# A nanobody against the strands and helices of an oxidoreductase

A surface that mixes hydrocarbon side chains, exposed backbone and scattered charges poses a double problem: a binder must cover the apolar parts while supplying partners for the polar groups it takes out of water. Such was this site on an SDR family NAD(P)-dependent oxidoreductase from Lactiplantibacillus plantarum, where strand residues lay between helices.

Target sequence: MQSKLAVIIGGTSGVGKHTAIDLANQNYHVIIVGSRADKGRQAQADISQATGNQAVQLALADLSTKTDVQQFAHQLAAMTYSTQ

Starting nanobody: QVQLVESGGGPVEAGGSLRLSCAASGRTDSLLAMAWFRQAPGKEREFLSVLSWSDGRTSIADSVKGRFTMSRDPAKITVYLQMNGLKPEDTAVYYCAAYTLEVDPRTGHPYINADWGQGTQVTVSS

Predicted structure:
Amino acid sequence: MQSKLAVIIGGTSGVGKHTAIDLANQNYHVIIVGSRADKGRQAQADISQATGNQAVQLALADLSTKTDVQQFAHQLAAMTYSTQ
Amino acid sequence: QVQLVESGGGPVEAGGSLRLSCAASGRTDSLLAMAWFRQAPGKEREFLSVLSWSDGRTSIADSVKGRFTMSRDPAKITVYLQMNGLKPEDTAVYYCAAYTLEVDPRTGHPYINADWGQGTQVTVSS
């Protein structure tokens, strides 16, 4: 069985980070998306620590530009995910 | 929120062909993409193909390029994987995935959700 996957756009700070925590507490495999590596790595660690969920990954991208959510979803499918 | 039902798997002789289907139902109005993966026993899941729902554009993994093609019937919200020239190493469970744009009701913040089917077995005999 495949675990649920959620990708949180702007998930490295603010309401997005709170959303990542909420979904991680529901046993989602979580990918947070942000443009700053330092902030992203800190958010990844914070979310894992707050939830006990180790399936928290960081993706660096700027989805506020001409790259849209459909293009990012297409790229996500090319990734390999572990369930559990 | 999206339910996926794969079908069309089964035994097939080497060199043969199969067409897999994956029908999506439920909350499909925010569908972004659908994809095919496979997993052989003891191996990691392997990406095969993805189709962008907005325009039907596809990409296919190099390992199956020229043998596998992906298509859709948008009216039935169904994708297909046409598999030709099948080899014993294509033996695997084949999975369909759907990617949708969702909103967390607790925060109002958007996220991309992935849903998976239960898989369909393809067994290629020599």

All structures and binding outcomes described here were computed, and none was measured. Residues are numbered sequentially along each chain, without an antibody numbering scheme.

The nanobody's CDR3 loop initially ran along the target's Leu5 to Ile9 strand and reached the helix bearing Thr19, Asp22 and Leu23. CDR1, CDR2 and the framework met another helix, from Val69 to Ala78. Each trial mutated the template, meaning the best nanobody so far.

## Trial 1: Tyr99Ile, His109Ser, Ile112Leu

Isoleucine was put in place of Tyr99, serine in place of His109 and leucine in place of Ile112. Tyr99 had touched target Ala77, His109 had hydrogen-bonded to the target's Ile9 backbone, and Ile112 had lain against target Val7 and Ala73. The predicted result was a large loss for binding. The pose shifted, and Ser109 touched only target Val15. Losing histidine's bond and packing may have mattered, though no mutation was isolated.

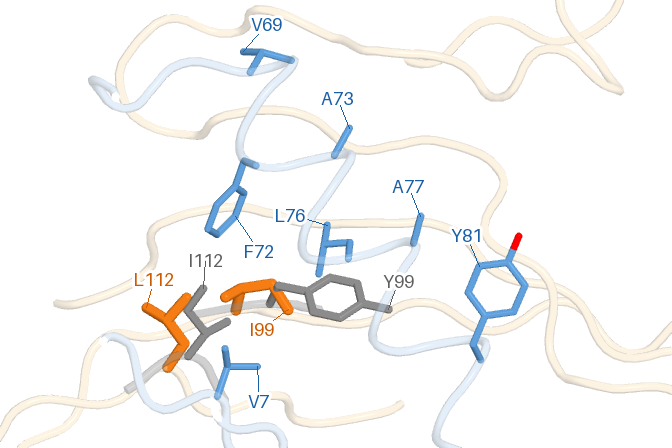
Leucine in place of Ile112 and isoleucine in place of Tyr99 near target Val7, Phe72 and Leu76, with old side chains gray, new ones orange and target residues blue. These views use one predicted model apiece and draw its polar contacts as dashes; some don't hold up in repeat predictions, and the text doesn't count them.

## Trial 2: Leu31Ile, Arg57Ser, Val103Ile

Isoleucine went in place of both Leu31 and Val103, neither a steady contact, and serine in place of Arg57, which grazed target His74. Set against the template, predicted binding was indistinguishable. The new residues stayed equally peripheral, although the nanobody's Asp115 lost its salt bridge to target Lys4.

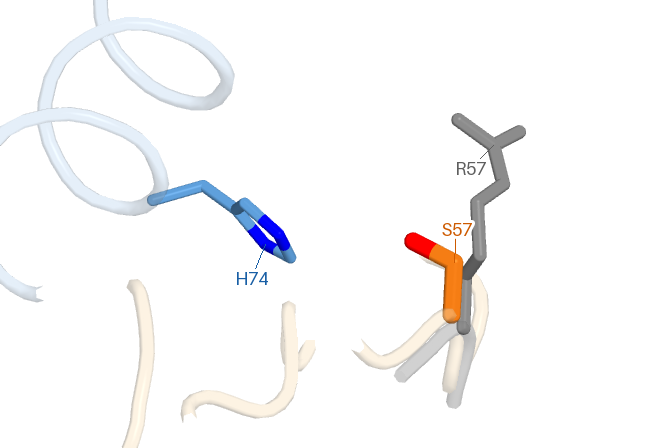
Serine in place of Arg57, with target His74.

## Trial 3: Tyr111His

Histidine stood in place of CDR3's Tyr111, which had nestled against target Ala6, Ile8 and Leu23. In its presence, modelled binding appeared greatly diminished. No reliable pose emerged, perhaps because the smaller, more polar ring suited this apolar patch poorly.

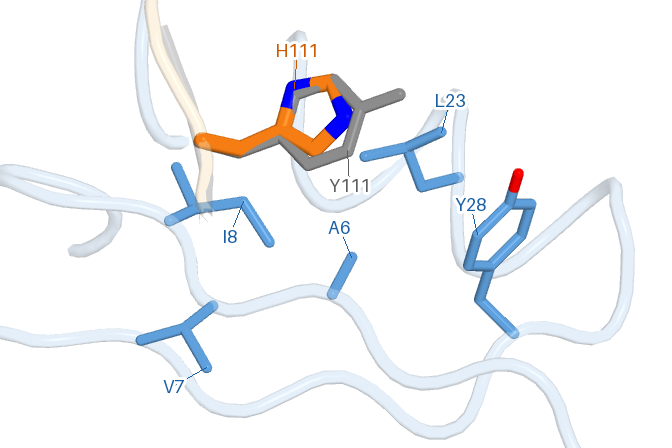
Histidine in place of Tyr111, with target Ala6, Ile8 and Leu23.

## Trial 4: Pro110Leu

Consider leucine in place of Pro110, which only brushed target Ile9: it worsened predicted binding. Leucine made no firmer contact, and the bridge to target Lys4 disappeared. Proline's restricted backbone may have helped shape the loop.

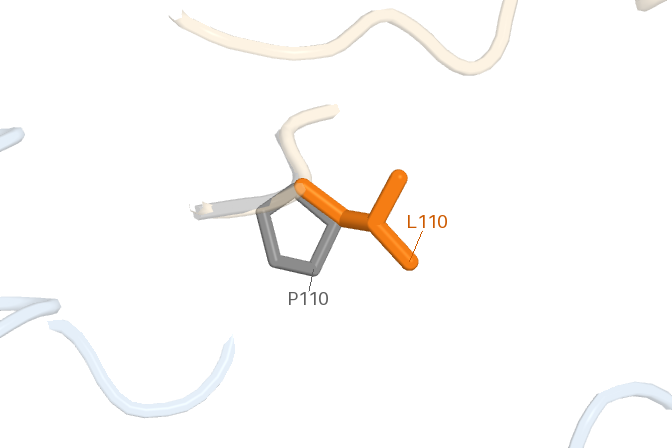
Leucine in place of Pro110, with no target residue close enough to draw.

## Trial 5: Val50Ile, Pro110Thr, Tyr111Glu

Isoleucine was put in place of Val50, which touched target His74 and Ala77, with threonine in place of Pro110 and glutamate in place of Tyr111 beside the target strand. Computationally, this was a heavy loss. The complex could not be placed reliably. A carboxylate would be costly to bury in the apolar patch, but all the mutations remained suspects.

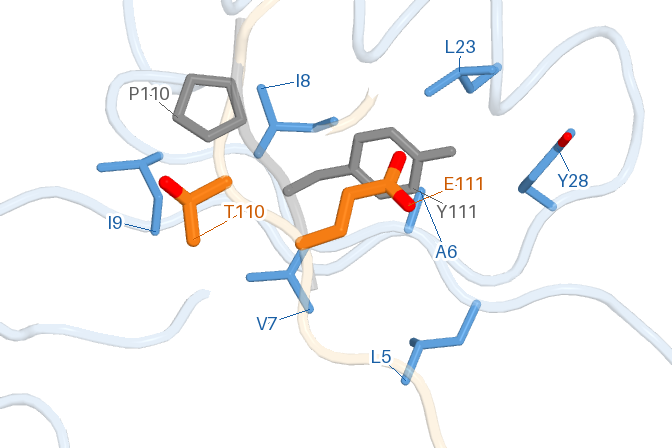
Glutamate in place of Tyr111 and threonine in place of Pro110, with target Ala6, Ile8, Ile9 and Leu23.

## Trial 6: Tyr111Val

Valine in place of Tyr111 removed the ring from target Ala6, Ile8 and Leu23. Compared with the template, the variant was predicted to bind about equally. Valine reached only Ala6, but the nanobody's Pro110 gained a backbone hydrogen bond to target Ile9, and Leu101 met target Val69. These adjustments may have compensated.

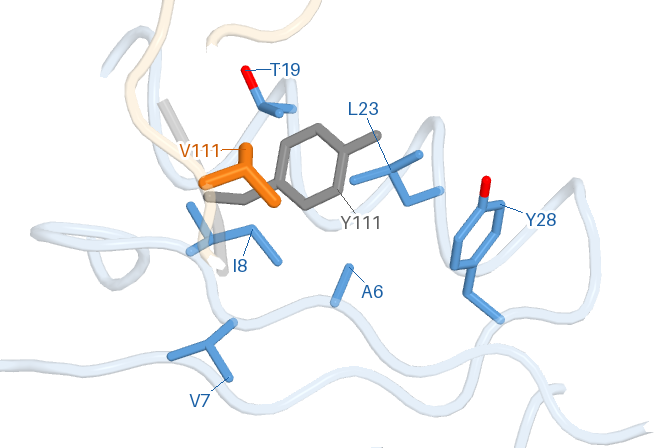
Valine in place of Tyr111, with target Ala6, Ile8 and Leu23.

## Trial 7: Ser52Gln, Tyr111Trp, Ile112Ser

Glutamine went in place of Ser52, which skimmed target His74, tryptophan in place of Tyr111 on the apolar patch, and serine in place of Ile112, whose backbone paired with target Val7. With these present, computed binding appeared diminished. The nanobody adopted a different pose: Gln52 hydrogen-bonded to target Gln57 and Leu58, tryptophan scarcely reached the target, and the Val7 pairing was gone. The new bonds apparently failed to replace the original fit.

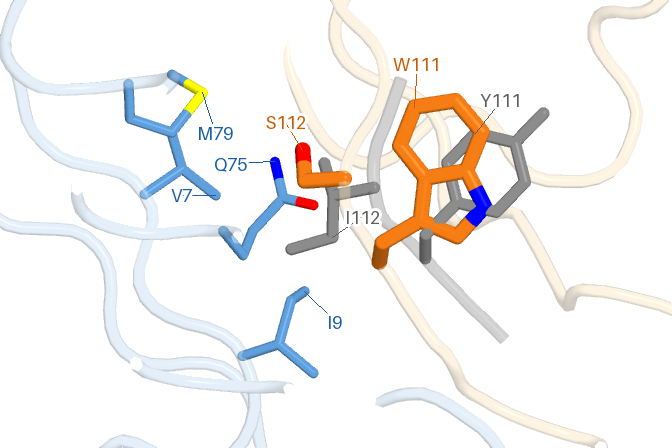
Serine in place of Ile112 and tryptophan in place of Tyr111, with the old binder laid onto the new pose near target Val7, Ile9, Gln75 and Met79.

## Trial 8: Pro110Ser, Tyr111Ser, Asp115Tyr

Serine stood in place of both Pro110 and Tyr111 along the target strand, and tyrosine in place of Asp115, the partner of target Lys4. The combination sharply worsened predicted binding. No credible pose remained, plausibly because loop rigidity, apolar cover and a charge pair were removed together.

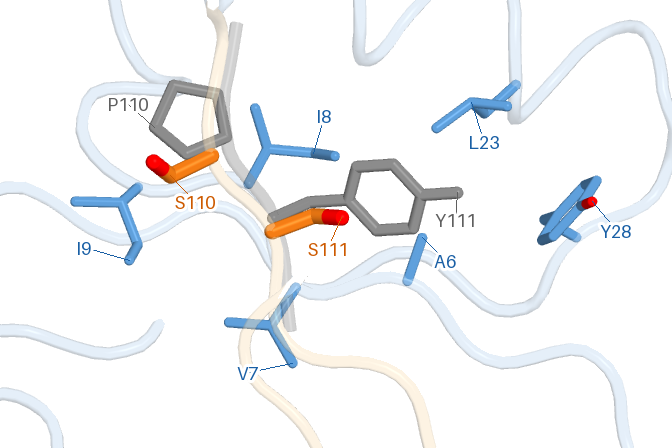
Serines in place of Tyr111 and Pro110, with target Ala6, Ile8, Ile9 and Leu23.

## Trial 9: Arg57Ser

Serine in place of Arg57, at the fringe of target His74, was now tried alone. It was a predicted gain for binding, and the variant became the template. Ser57 settled against target Gln70, while the nanobody's Tyr99 gained a hydrogen bond to target Thr80. The small side chain probably let CDR2 sit more comfortably on the helix.

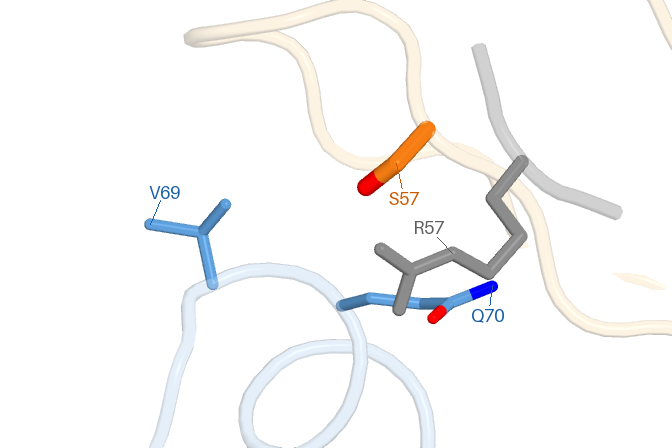
Serine in place of Arg57, with target Val69 and Gln70.

## Trial 10: Leu31Ile

Isoleucine was put in place of Leu31, a CDR1 residue without a steady target partner. Against the new template, its predicted binding was inferior. Isoleucine found no partner either, so contacts did not explain the loss, though this mutation may have masked serine's benefit in trial 2.

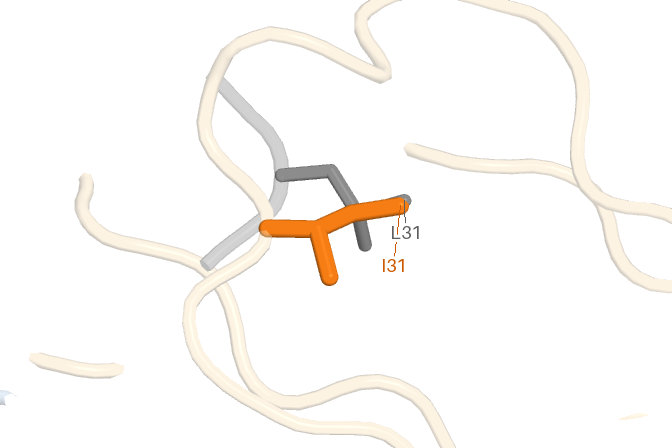
Isoleucine in place of Leu31, with no target residue near enough to draw.

## Trial 11: Ser52Thr, Leu101Ile, Ala114Val

Threonine went in place of Ser52, then touching target Val69; isoleucine in place of Leu101, which lacked steady contacts; and valine in place of Ala114, which packed and paired with target Leu5. In their presence, modelled binding appeared enhanced, and all were carried forward. Thr52 added a hydrogen bond to Val69's backbone, Val114 kept the Leu5 contacts, and Ile101 stayed clear. The added bond or valine's preference for strands could have helped, but neither was tested alone.

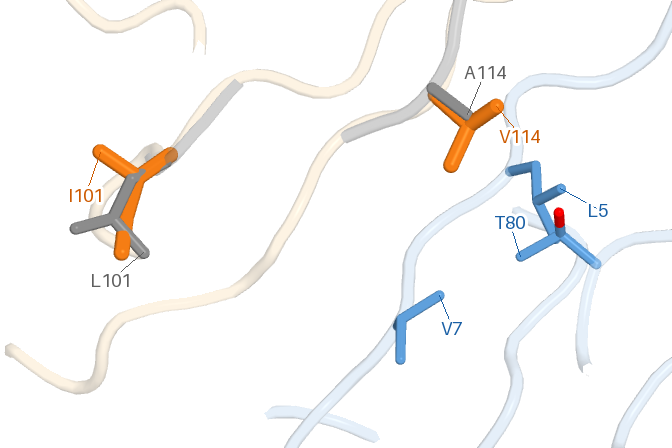
Valine in place of Ala114 and isoleucine in place of Leu101, with target Leu5, Val7 and Thr80.

## Trial 12: Tyr111Ile

Isoleucine in place of Tyr111, then resting on target Ala6 and Leu23, greatly worsened predicted binding. It kept only Leu23, and neighboring contacts rearranged. Since valine had been tolerated in an earlier template, exact fit and context seemed to matter more than hydrophobicity alone.

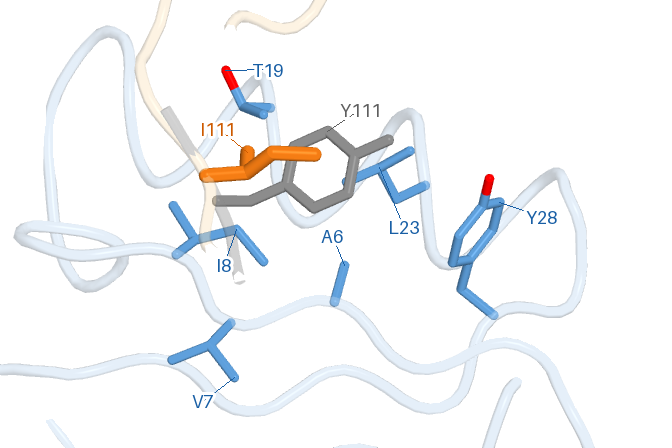
Isoleucine in place of Tyr111, with target Ala6, Ile8 and Leu23.

## Trial 13: Ser57Asp

Aspartate stood in place of Ser57, beside target Gln70. This counted as a predicted loss. Asp57 hydrogen-bonded to Gln70, but the nanobody's Ser59 lost its bond to target His74. Trading one bond for another may not have repaid the cost of desolvating a charge.

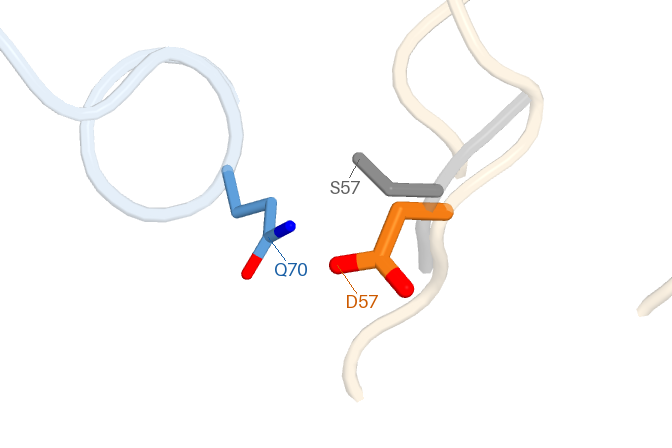
Aspartate in place of Ser57, with target Gln70.

## Trial 14: Thr52Pro, Asp55Leu, Asp104Glu

Proline went in place of Thr52 and leucine in place of Asp55, both near target Val69, and glutamate in place of Asp104, which touched target Thr19 and Asp22. Computed binding matched the template's. Pro52 gave up the Val69 hydrogen bond but reached target Ala73, possibly an even exchange. Leu55 made no steady contact, and Glu104 still held a negative charge beside Asp22.

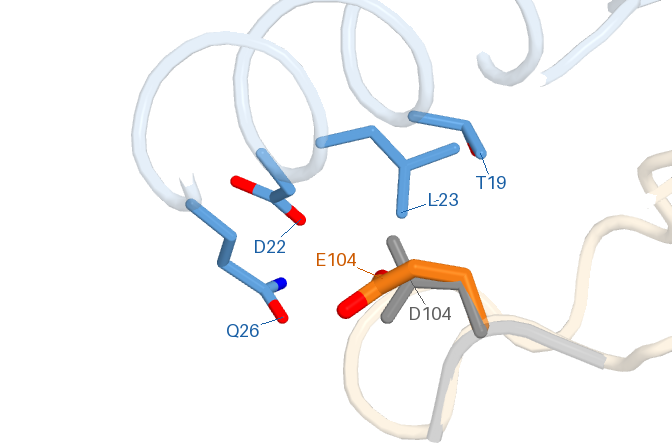
Glutamate in place of Asp104, with target Thr19, Asp22 and Leu23.

## Trial 15: Thr58Asn, Asp104Glu, Ile112Phe

Asparagine was put in place of Thr58, backbone-bonded to target Gln70; glutamate in place of Asp104, beside target Asp22; and phenylalanine in place of Ile112, which met target Val7 and Leu76. With these mutations, predicted binding appeared diminished. Asn58 and Glu104 kept the old contacts, and Phe112 additionally reached target Ile9 and Phe72, but framework Phe37 left target Ala77. The extra bulk may have disturbed the wider fit.

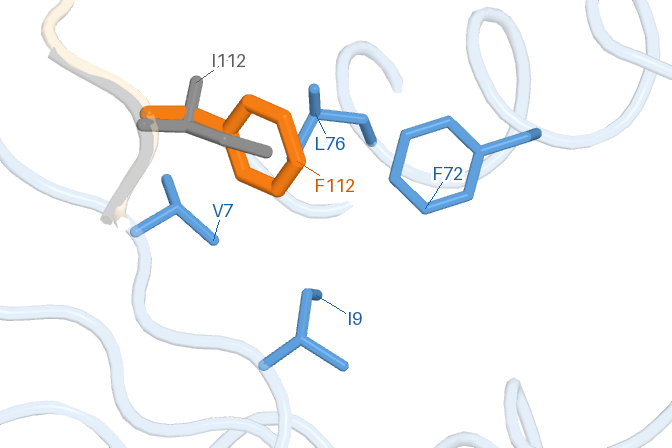
Phenylalanine in place of Ile112, with target Val7, Ile9, Phe72 and Leu76.

## Trial 16: Ser57Tyr

Consider tyrosine in place of Ser57, against target Gln70: it worsened modelled binding. The ring still touched Gln70, but the nanobody's Thr58 lost its backbone bond there. Taken with arginine and aspartate, this suggested that the position preferred something small and neutral.

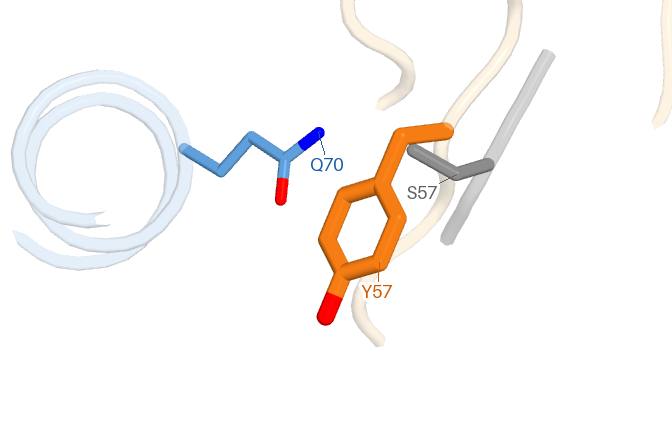
Tyrosine in place of Ser57, with target Gln70.

## Trial 17: Ala33Val, Ser54Asp, Asp104His

Valine went in place of Ala33, which had no steady contact; aspartate in place of Ser54, which grazed target Val69; and histidine in place of Asp104, next to target Asp22. Together they were a predicted gain and formed the next template. In a shifted pose, Val33 packed against target Ala73 and His74, while Asp54 formed a salt bridge with target Lys66 and hydrogen-bonded to Gln70. His104 removed the like-charge pairing and spanned target Thr19, Asp22 and Leu23. Each was chemically plausible, and the credit could not be divided.

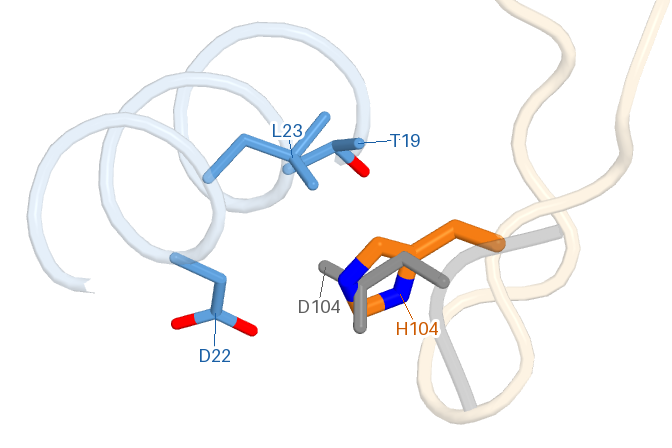
Histidine in place of Asp104, with target Thr19, Asp22 and Leu23.

## Trial 18: Glu102Arg, Val103Ile, Pro105Gly

Arginine stood in place of Glu102, isoleucine in place of Val103 and glycine in place of Pro105, all CDR3 positions without steady contacts. Beside the template, predicted binding was indistinguishable. Only Arg102 even brushed the target, at Tyr28, so this stretch probably lay mostly in solvent.

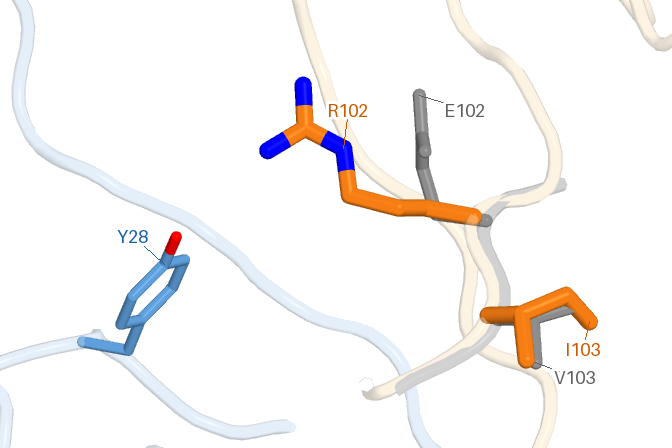
Arginine in place of Glu102 and isoleucine in place of Val103, with target Tyr28.

## Trial 19: His104Asn, Pro110His, Asn113Phe

Asparagine went in place of His104, which spanned target Thr19 to Leu23; histidine in place of Pro110, near target Ile8 and Ile9; and phenylalanine in place of Asn113, near target Leu5 and Tyr28. In their presence, computed binding appeared greatly diminished. Asn104 hydrogen-bonded to target Asp22 but lost Leu23, His110 remained marginal, and Phe113 packed on target Lys4 and Tyr28. Losing the proline was one possible cause, echoing trial 4.

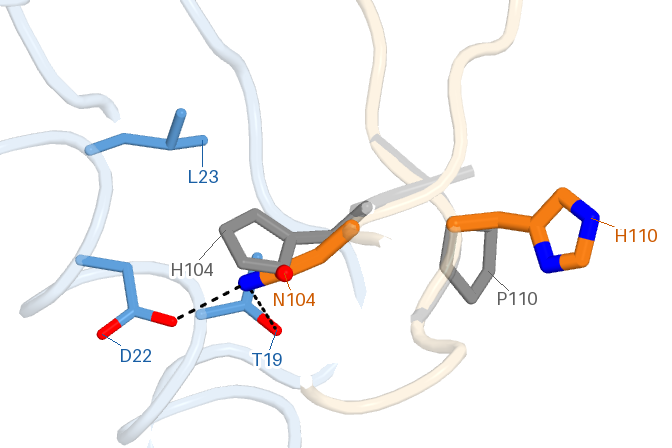
Asparagine in place of His104 and histidine in place of Pro110, with target Thr19, Asp22 and Leu23.

## What the target wanted

The best design came from trial 17 and carried Val33, Thr52, Asp54, Ser57, Ile101, His104 and Val114. Its interface was modelled with confidence, and its predicted binding far exceeded that of the starting nanobody.

Final nanobody: QVQLVESGGGPVEAGGSLRLSCAASGRTDSLLVMAWFRQAPGKEREFLSVLTWDDGSTSIADSVKGRFTMSRDPAKITVYLQMNGLKPEDTAVYYCAAYTIEVHPRTGHPYINVDWGQGTQVTVSS

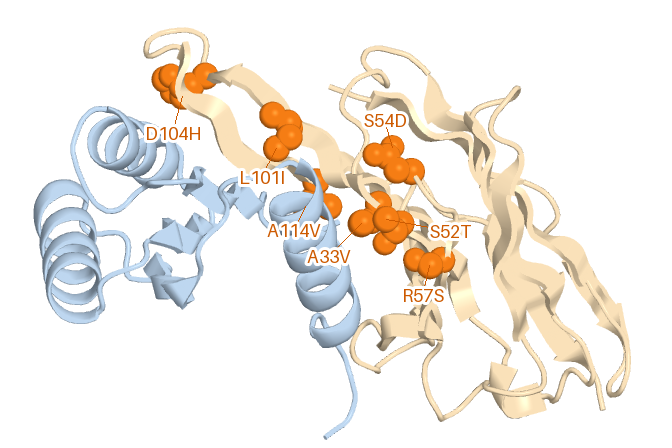
The final complex, with the target pale blue, the nanobody pale orange and side chains that differ from the start shown as orange spheres.

Along the target strand, the predictions favored a well-fitted CDR3: His109 bonded to the backbone of target Ile9, proline at 110, Tyr111 over target Ala6, Ile8 and Leu23, Ile112 paired with target Val7, and compact Val114 on target Leu5. Near target Asp22, they favored a design with histidine at 104 and Arg106 as a countercharge.

On the opposite helix, the favored design set apolar Leu32, Val33, Phe47 and Val50, along with Tyr99, against target Val69 to Ala78. Its Thr52 and Ser59 hydrogen-bonded to target His74, and its Asp54 complemented target Lys66 and Gln70. Several of these choices were tested only in combination, or never varied.

The predictions argued against bulk or charge at nanobody position 57, isoleucine at 31, replacing Pro110, and any tested substitute for Tyr111 except valine. They gave little reason to add a local contact at the expense of the surrounding fit.